Designing a minibinder against a Parcubacteria nucleotidyltransferase

The site on this nucleotidyltransferase from the Parcubacteria group posed a mixed chemical problem. Exposed aromatic and aliphatic side chains lay beside aspartates and a lysine, so a binder had to cover greasy surface while accommodating the charges next to it. All structures and binding outcomes here were predicted from modelled interfaces, and none was measured.

Target sequence: MDNDKAYILHILDEIENINNFLGNINFVAFIGDIKTSKAVERSLEIIGEAAKNLSEEFKENNKQIPWRDVAGLRDKIIHHYFDVDYQTIWDIVQKDLPELKEILTKYK

Starting binder, 88 residues: SEEELDARILELLKNYSPDNLDELVEALREKMRRRFGIELSPEEARLAIEIGRRMHAEAGYPPDDVELLFELVIRMAMMIEALRKEAQ

Co-folded model of the target and the binder:
């Protein structure tokens, strides 16, 4: 549906923002760069919110993506602001976001 | 509970003393294991605390912002574990 396309473009924009923030740094550099890690958290929050608004039909057609986990990203990885699960954030960025990008690009 | 553990760590960080460091080290080790599944040695936990406290002081963060200090200690603990795994 046309509403899905607007949210898809938002998600794709935020994935590209994350890629630009990270460049080629490794996990150690990511943990040590507070400004960059906070920016990535923000982008994941936006991705999660946009994913909440995708239609059930779109999610049903793309079940390989764990939509519930994507939608709840920030809440799942942040218990208090001081104990954020940066390893899970890093794993999502490195393993899940490229697949999400590839799938969503097909619907541009 | 994890809430009681967090409150205790915050109290120990707020009232940091060499006399309380062993307790702080063990509380941090329990936090990292329970929250993140990370097993730290006592020396690794001590190093995380020392580096986190140094970073907090040098960056000019408010000294009474103990939650930010706790965040820095946790970040350093994660970094130390990541470096250990890379060396293995």
């Amino acid at each position: 549906m046309d509403n899905d396309k607007a949210y898809i473009l938002h998600i794709l924009d935020e994935i590209e923002n994350i890629n630009n923030f990270l460049g080629n740094i490794n996990f150690v550099a990511f943990i040590g760069d507070i400004k960059t890690s906070k920016a990535v958290e923000r982008s994941l929050e936006i991705i999660g919110e946009a994913a909440k608004n995708l239609s059930e039909e779109f999610k049903e057609n793309n079940k390989q993506i764990p939509w519930r986990d994507v939608a709840g990203l920030r809440d799942k990885i942040i218990h208090h602001y001081f104990d954020v699960d940066y390893q899970t954030i890093w794993d999502i960025v490195q393993k899940d976001l490229p697949e999400l990008k590839e799938i969503l690009t097909k619907y541009k | 509970s994890e809430e009681e553990l967090d409150a205790r760590i915050l109290e120990l960080l707020k009232n940091y003393s060499p006399d309380n460091l062993d307790e702080l080290v063990e509380a941090l080790r329990e936090k990292m294991r329970r929250r993140f599944g990370i097993e730290l040695s006592p020396e690794e936990a001590r190093l995380a605390i020392e580096i986190g406290r140094r970073m907090h002081a040098e960056a000019g963060y408010p000294p009474d912002d103990v939650e930010l200090l706790f965040e820095l200690v946790i970040r350093m603990a994660m970094m130390i574990e990541a470096l250990r795994k890379e060396a293995q």

Binder helix 4 ran along the site, from target Tyr81 and Phe82 to a hydrophobic patch at target Phe27, Val28 and Ile31. Helices 1 and 2 approached the region around target Asp83. Each variant was made from, and compared with, the best design so far, called the reference. All mutations were in the binder.

1. E71D shortened a helix 4 glutamate that formed a salt bridge with target Lys38 and lay against Phe82. Following this mutation, the binder was predicted to bind about as strongly as before. Asp71 kept both contacts and added a hydrogen bond to target Tyr86, while some packing elsewhere was lost. Either acid apparently served, and the starting design remained the reference.

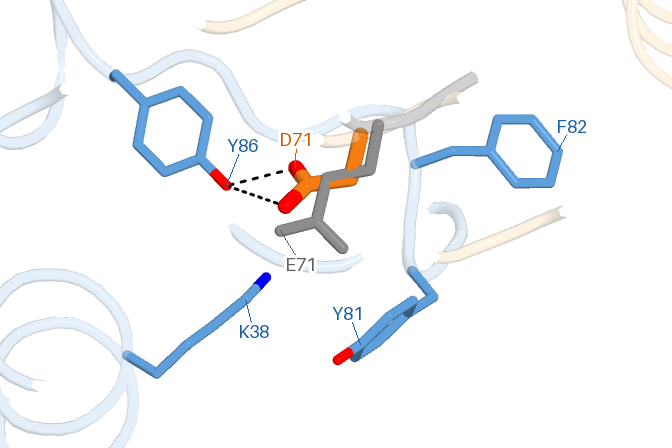
E71D beside target Lys38, Tyr81, Phe82 and Tyr86, with the old side chain gray, the new one orange and target residues blue. Dashes in these pictures mark polar contacts in a single prediction; a bond that most other predictions lack is treated as absent in the text.

2. D6N neutralized a helix 1 aspartate that rested on target Phe82, close to the like charge of target Asp83. Carrying it, the binder was predicted to be stronger than the reference. Asn6 still met the ring, so the amide probably relieved repulsion while preserving size and shape. This variant became the reference.

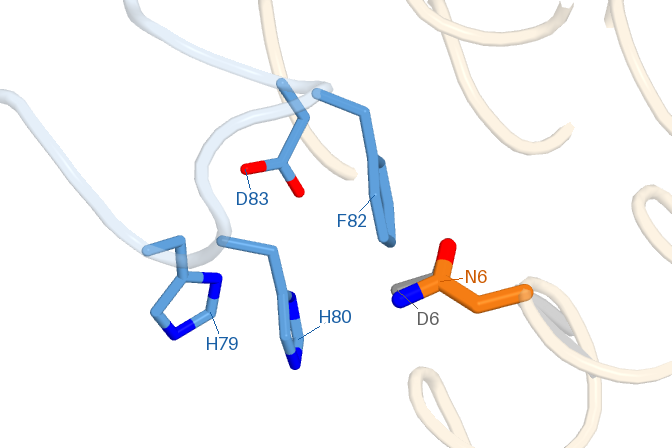
D6N beside target His79, His80, Phe82 and Asp83.

3. E2R, F36T and E67N altered helices 1, 2 and 4, respectively. Glu2 had hydrogen-bonded to target His79 near Asp83, Phe36 had covered target Asp83 and Asp85, and Glu67 had touched target Tyr81 and Phe82. With these introduced, predicted affinity fell sharply, and no reliable binding arrangement emerged. The smaller residues at 36 and 67 may have given up packing, but the effects could not be separated.

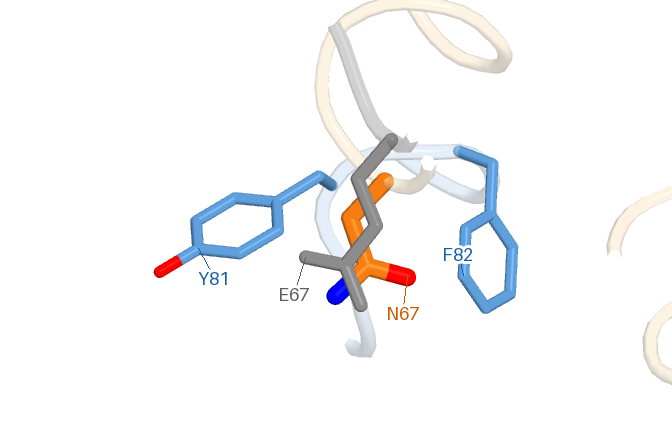
E67N beside target Tyr81 and Phe82.

4. R35Y and L83W introduced aromatic rings into helices 2 and 4. Arg35 had paired with target Asp83, touched His79 and hydrogen-bonded to the target backbone at Ile77 and Asp83; Leu83 had met target Val28. According to the structural model, the pair greatly decreased binding, leaving the binder's placement uncertain. Tyrosine could not supply the salt bridge, and either ring may have been hard to fit.

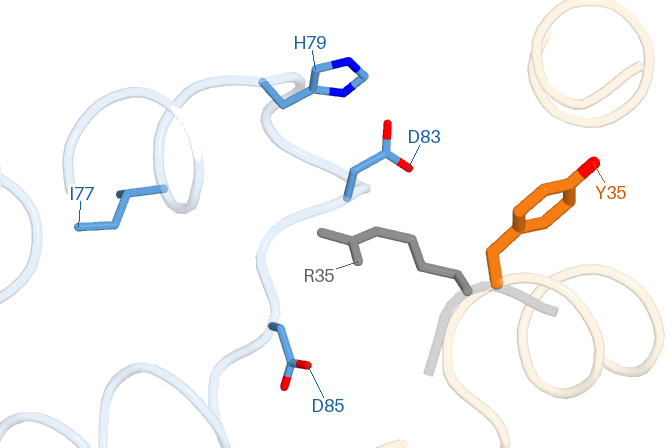
R35Y beside target Ile77, His79, Asp83 and Asp85.

5. N6R put a long cation in place of the asparagine against target Phe82. Of the two designs, the reference was by far the better predicted binder, and the variant had no dependable docking. Although a positive charge might have complemented target Asp83, this position seemed to need a compact side chain.

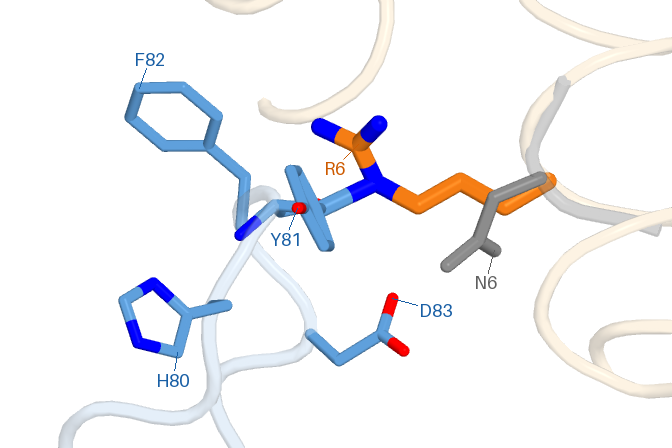
N6R beside target His80, Tyr81, Phe82 and Asp83.

6. N6Y and E71Y replaced two residues touching target Phe82, of which Glu71 also paired with target Lys38 and, in this reference, hydrogen-bonded to Tyr86. Modelling suggested that the binder lost much of its affinity, and no trustworthy contacts could be read. Crowding around target Phe82 and removal of the acid were both plausible causes.

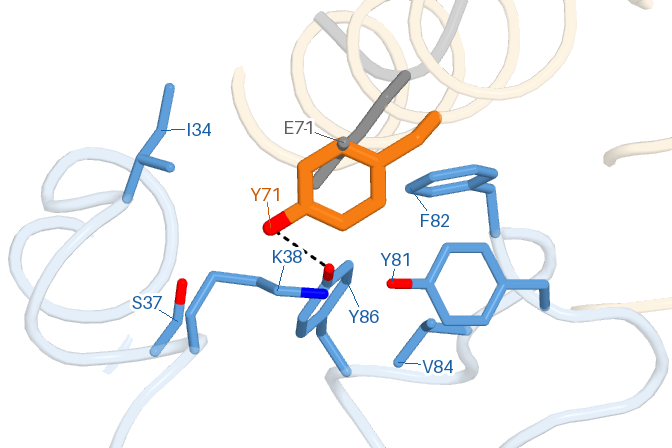
E71Y among target residues including Lys38, Tyr81, Phe82 and Tyr86.

7. N6G, D65P and E71W changed the same two positions, plus a loop aspartate that grazed target Tyr81. Following these mutations, the binder was predicted to bind far more weakly, with no well-defined complex. Glycine may have loosened helix 1, proline may have strained the loop, and tryptophan offered target Lys38 no opposite charge.

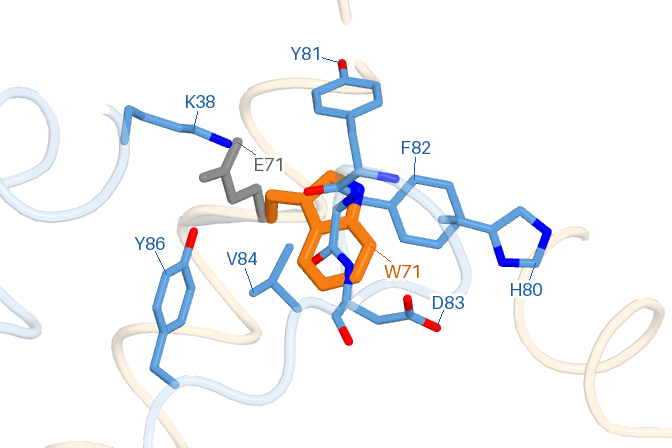
E71W, superimposed on the reference complex, near target Lys38, Tyr81, Phe82 and Tyr86.

8. R75S truncated a helix 4 arginine that hydrogen-bonded to target Ser37, Tyr86 and the Ile31 backbone, and lay along Ile34 and Tyr86. Carrying serine, the binder was expected to be much weaker than the reference, and it could not be placed reliably. Arginine's reach and hydrogen bonds apparently outweighed any repulsion from nearby target Lys38.

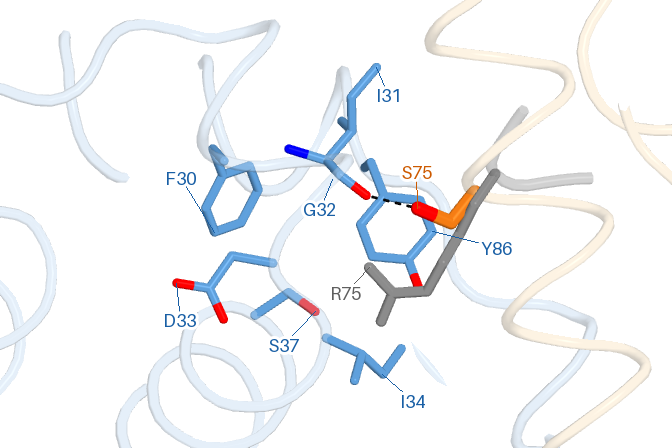
R75S beside target Ile31, Ile34, Ser37 and Tyr86.

9. E67F and R75W replaced the glutamate beside target Tyr81 and Phe82 and the arginine linking target Ile31, Ser37 and Tyr86. With these introduced, computed affinity dropped steeply and the binding geometry became uncertain. Tryptophan's bulk probably could not substitute for arginine's hydrogen bonds, though Phe67 may also have contributed.

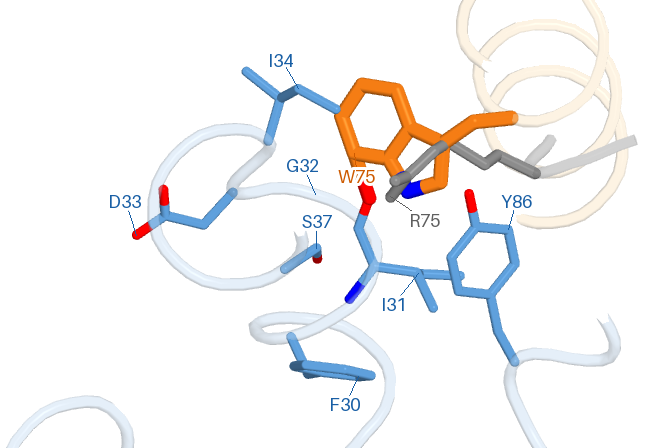
R75W beside target Ile31, Ile34, Ser37 and Tyr86.

10. E2D shortened the acid bonded to target His79, and F36L replaced the ring over target Asp83 and Asp85. According to the model, these mutations strongly decreased binding and left no convincing complex. Both conserved the general chemistry, which suggested that reach or flat ring shape mattered at one position or both.

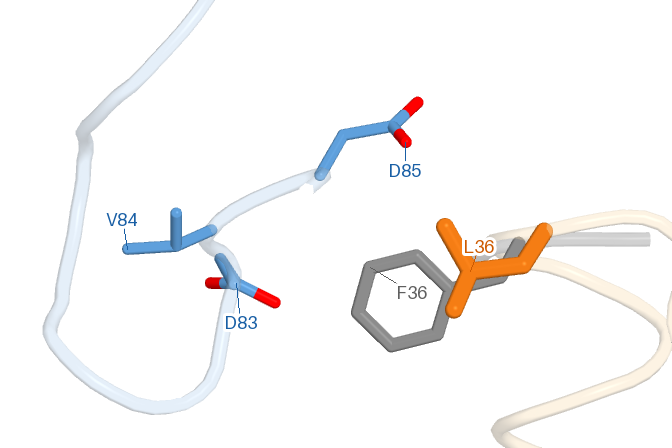
F36L beside target Asp83, Val84 and Asp85.

11. K31R in helix 2 and I74L in helix 4 changed two residues touching target Asp83, the lysine also through a salt bridge. Between reference and variant, the prediction heavily favored the reference. The variant's position was unresolved, so contacts offered no explanation. With charge and hydrophobicity conserved, altered shape was a possible cause.

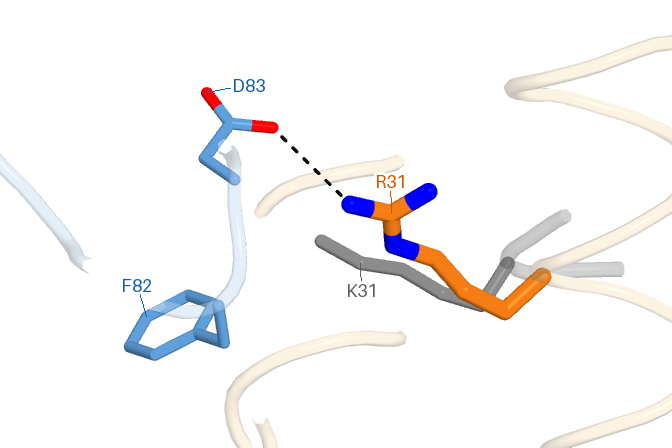
K31R beside target Phe82 and Asp83.

12. E67D, L72E and L83R spanned helix 4, where Glu67 met target Tyr81 and Phe82, Leu72 met target Ile34, and Leu83 met target Val28. Modelling suggested a large loss of affinity. Asp67 only brushed target Phe82 and Glu72 scarcely reached target Ile34, although Arg83 kept the Val28 contact. Thinner packing and new charges against hydrophobic surface probably shared the blame.

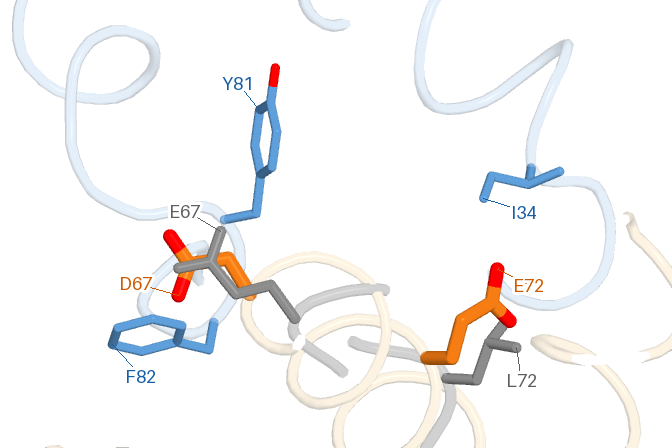
E67D and L72E beside target Ile34, Tyr81 and Phe82.

13. R35Y, I74K and R75Y replaced two neighbors of target Asp83, along with the arginine bonded to target Ile31, Ser37 and Tyr86. Following these mutations, predicted binding was far weaker, with no settled orientation. Losing both arginines' hydrogen bonds was a likely cost, and lysine may have suited the former isoleucine site poorly.

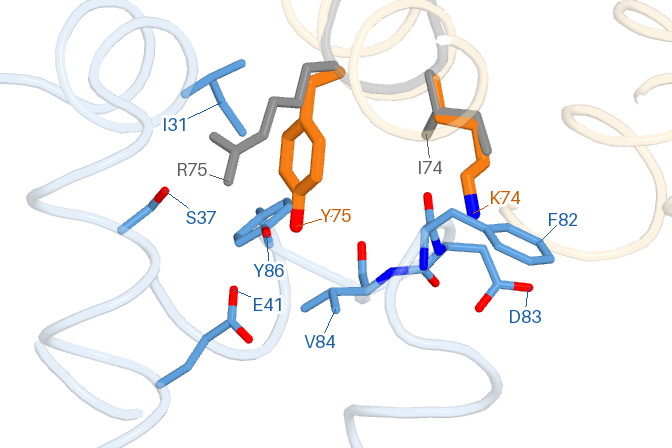
R75Y and I74K, superimposed on the reference complex, near target Ile31, Ser37, Phe82, Asp83 and Tyr86.

14. E2Q, R35G and E71S removed the charged partners of target His79, Asp83 and Lys38, respectively. Carrying them, the binder was predicted to be weaker than the reference. Gln2 and Gly35 made no consistent contact, while Ser71 touched target Tyr81. The lost salt bridges probably outweighed new packing by binder Leu10 and Ile74 on target Phe82.

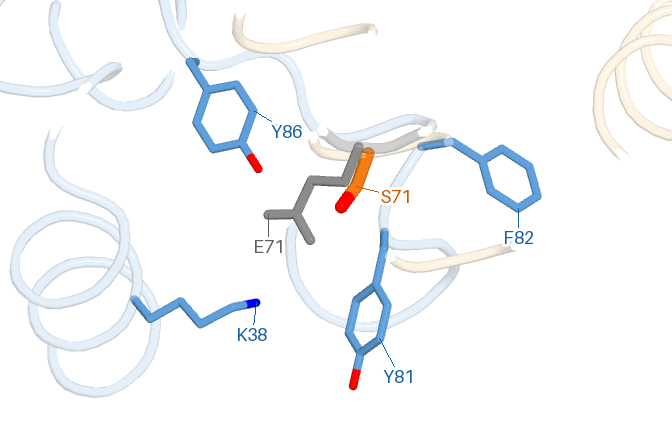
E71S beside target Lys38, Tyr81, Phe82 and Tyr86.

15. E2Q, K31R and R75L changed the partners of target His79 and Asp83 and the arginine reaching target Ile31, Ser37 and Tyr86. With these introduced, modelled affinity fell greatly, and no interface could be assigned with confidence. Leucine's side chain could form no hydrogen bonds, a likely cost, although K31R had also appeared in a much weaker predicted binder.

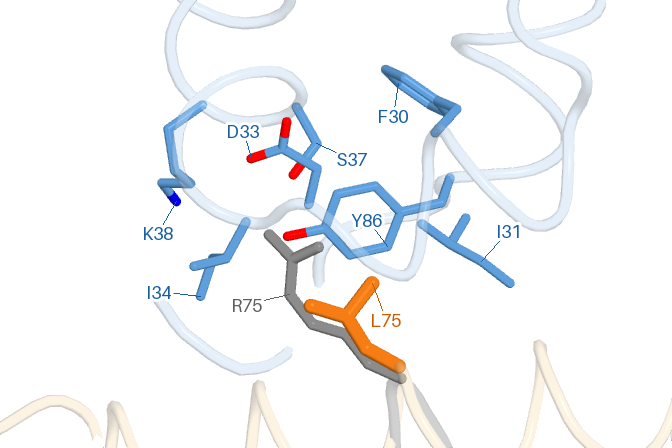
R75L beside target Ile31, Ile34, Ser37, Lys38 and Tyr86.

16. L68V and A82G trimmed helix 4, where the Leu68 backbone hydrogen-bonded to target Tyr81 and Ala82 sat against target Phe27. According to the structural model, binding decreased greatly. Val68 only skimmed target Tyr81, and Gly82 made no lasting contact. Both new residues also had lower helix propensity, which may have compounded the loss.

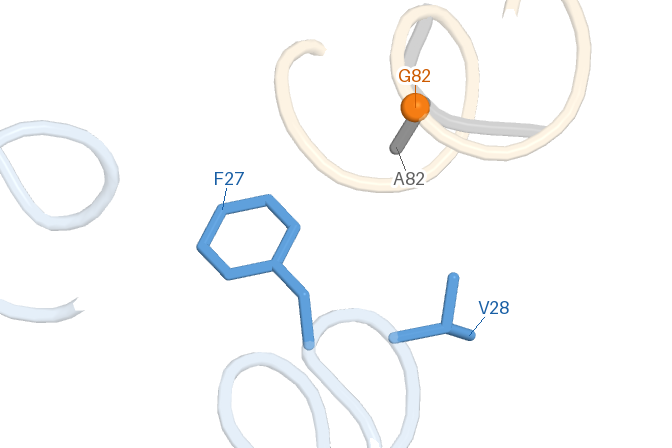
A82G beside target Phe27 and Val28.

17. A57E changed a helix 3 residue with no regular target contact, and M78F changed a helix 4 methionine lying against target Tyr86. Of the two designs, the variant was the better predicted binder. Phe78 covered target Asp85 as well as Tyr86, and several contacts around target Phe82 shifted. Glu57 stayed clear of the target, making the ring the likelier contributor, though neither mutation was tested alone. Both entered the reference.

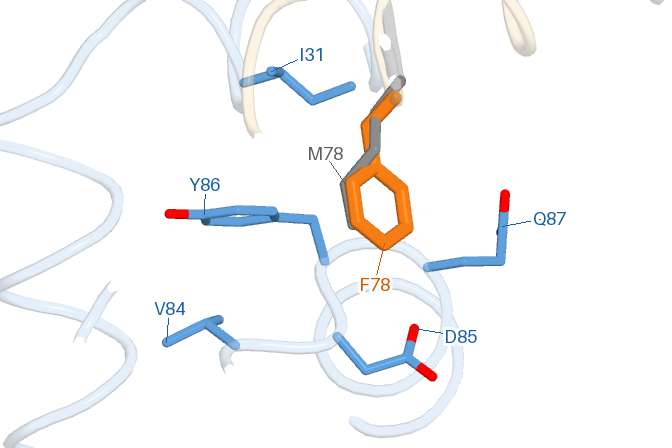
M78F beside target Ile31, Val84, Asp85, Tyr86 and Gln87.

18. M55A and A59G in helix 3 accompanied L68M in helix 4; none of the old residues consistently touched the target in this reference. Modelling suggested that the binder gained affinity. Met68 lightly touched target Ile34 and Lys38, binder Arg35 added packing against target Asp83, and Ala55 and Gly59 remained off the interface. These small changes did not clearly explain the gain. All three mutations were carried forward.

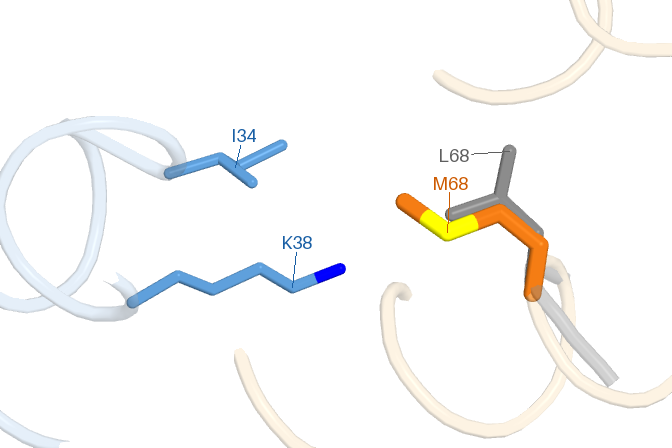
L68M beside target Ile34 and Lys38.

19. E67F and F70L changed two helix 4 residues resting on target Phe82. Following these mutations, the binder was predicted to bind much more weakly, without a reliable bound arrangement. A ring at 67 apparently could not stand in for the one at 70, or was itself disruptive, and the reference was kept.

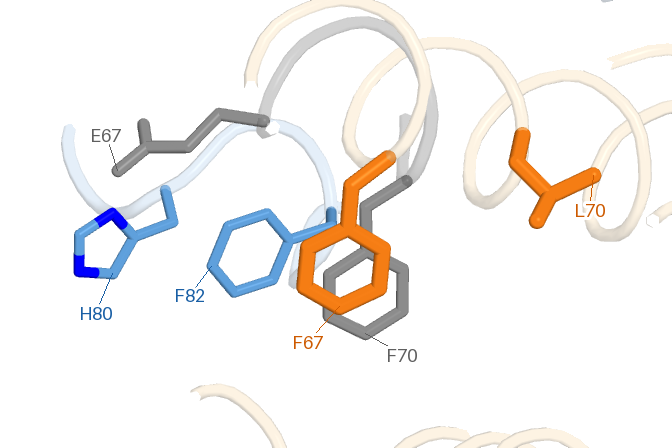
E67F and F70L, superimposed on the reference complex, near target His80 and Phe82.

The best design overall was variant 18, which carried D6N, M55A, A57E, A59G, L68M and M78F. Its interface was modelled with confidence, and it was predicted to bind far better than the starting design.

Final sequence: SEEELNARILELLKNYSPDNLDELVEALREKMRRRFGIELSPEEARLAIEIGRRAHEEGGYPPDDVEMLFELVIRMAFMIEALRKEAQ

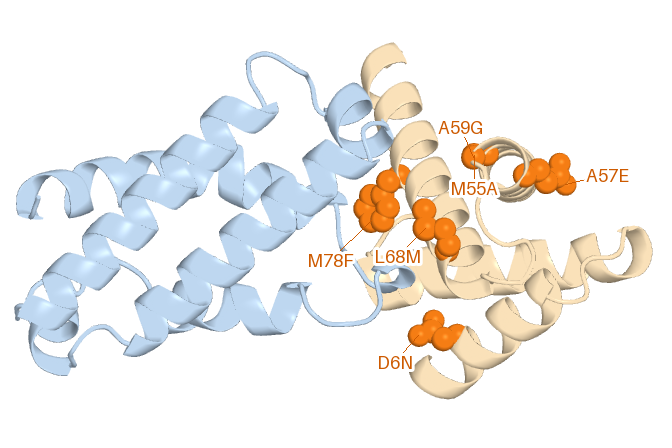
The final complex, with the target pale blue, the binder pale orange and side chains that differ from the start as orange spheres.

The predictions favored an interface carried mainly by binder helix 4. Arg75 supplied hydrogen bonds to target Ile31, Ser37 and Tyr86, and every variant replacing it fared far worse, though only serine was tested alone. Position 71 accepted either acid opposite target Lys38. Hydrophobic residues completed this face: binder Phe70 and Ile74 on target Phe82, binder Phe78 on target Asp85 and Tyr86, and binder Met79, Ala82 and Leu83 on the target patch of Phe27, Val28 and Ile31.

Around target Asp83, the models favored a compact, neutral amide at binder position 6, alongside the retained cations Lys31 and Arg35 and the ring of Phe36. They argued against aspartate or a large side chain at 6. On the less direct evidence of combined mutations, they also disfavored aromatic residues at 67 or 71, new charges facing target Val28 and Ile34, and helix-weakening residues in helix 4. Even conservative swaps near target Asp83, made in pairs, carried large predicted costs.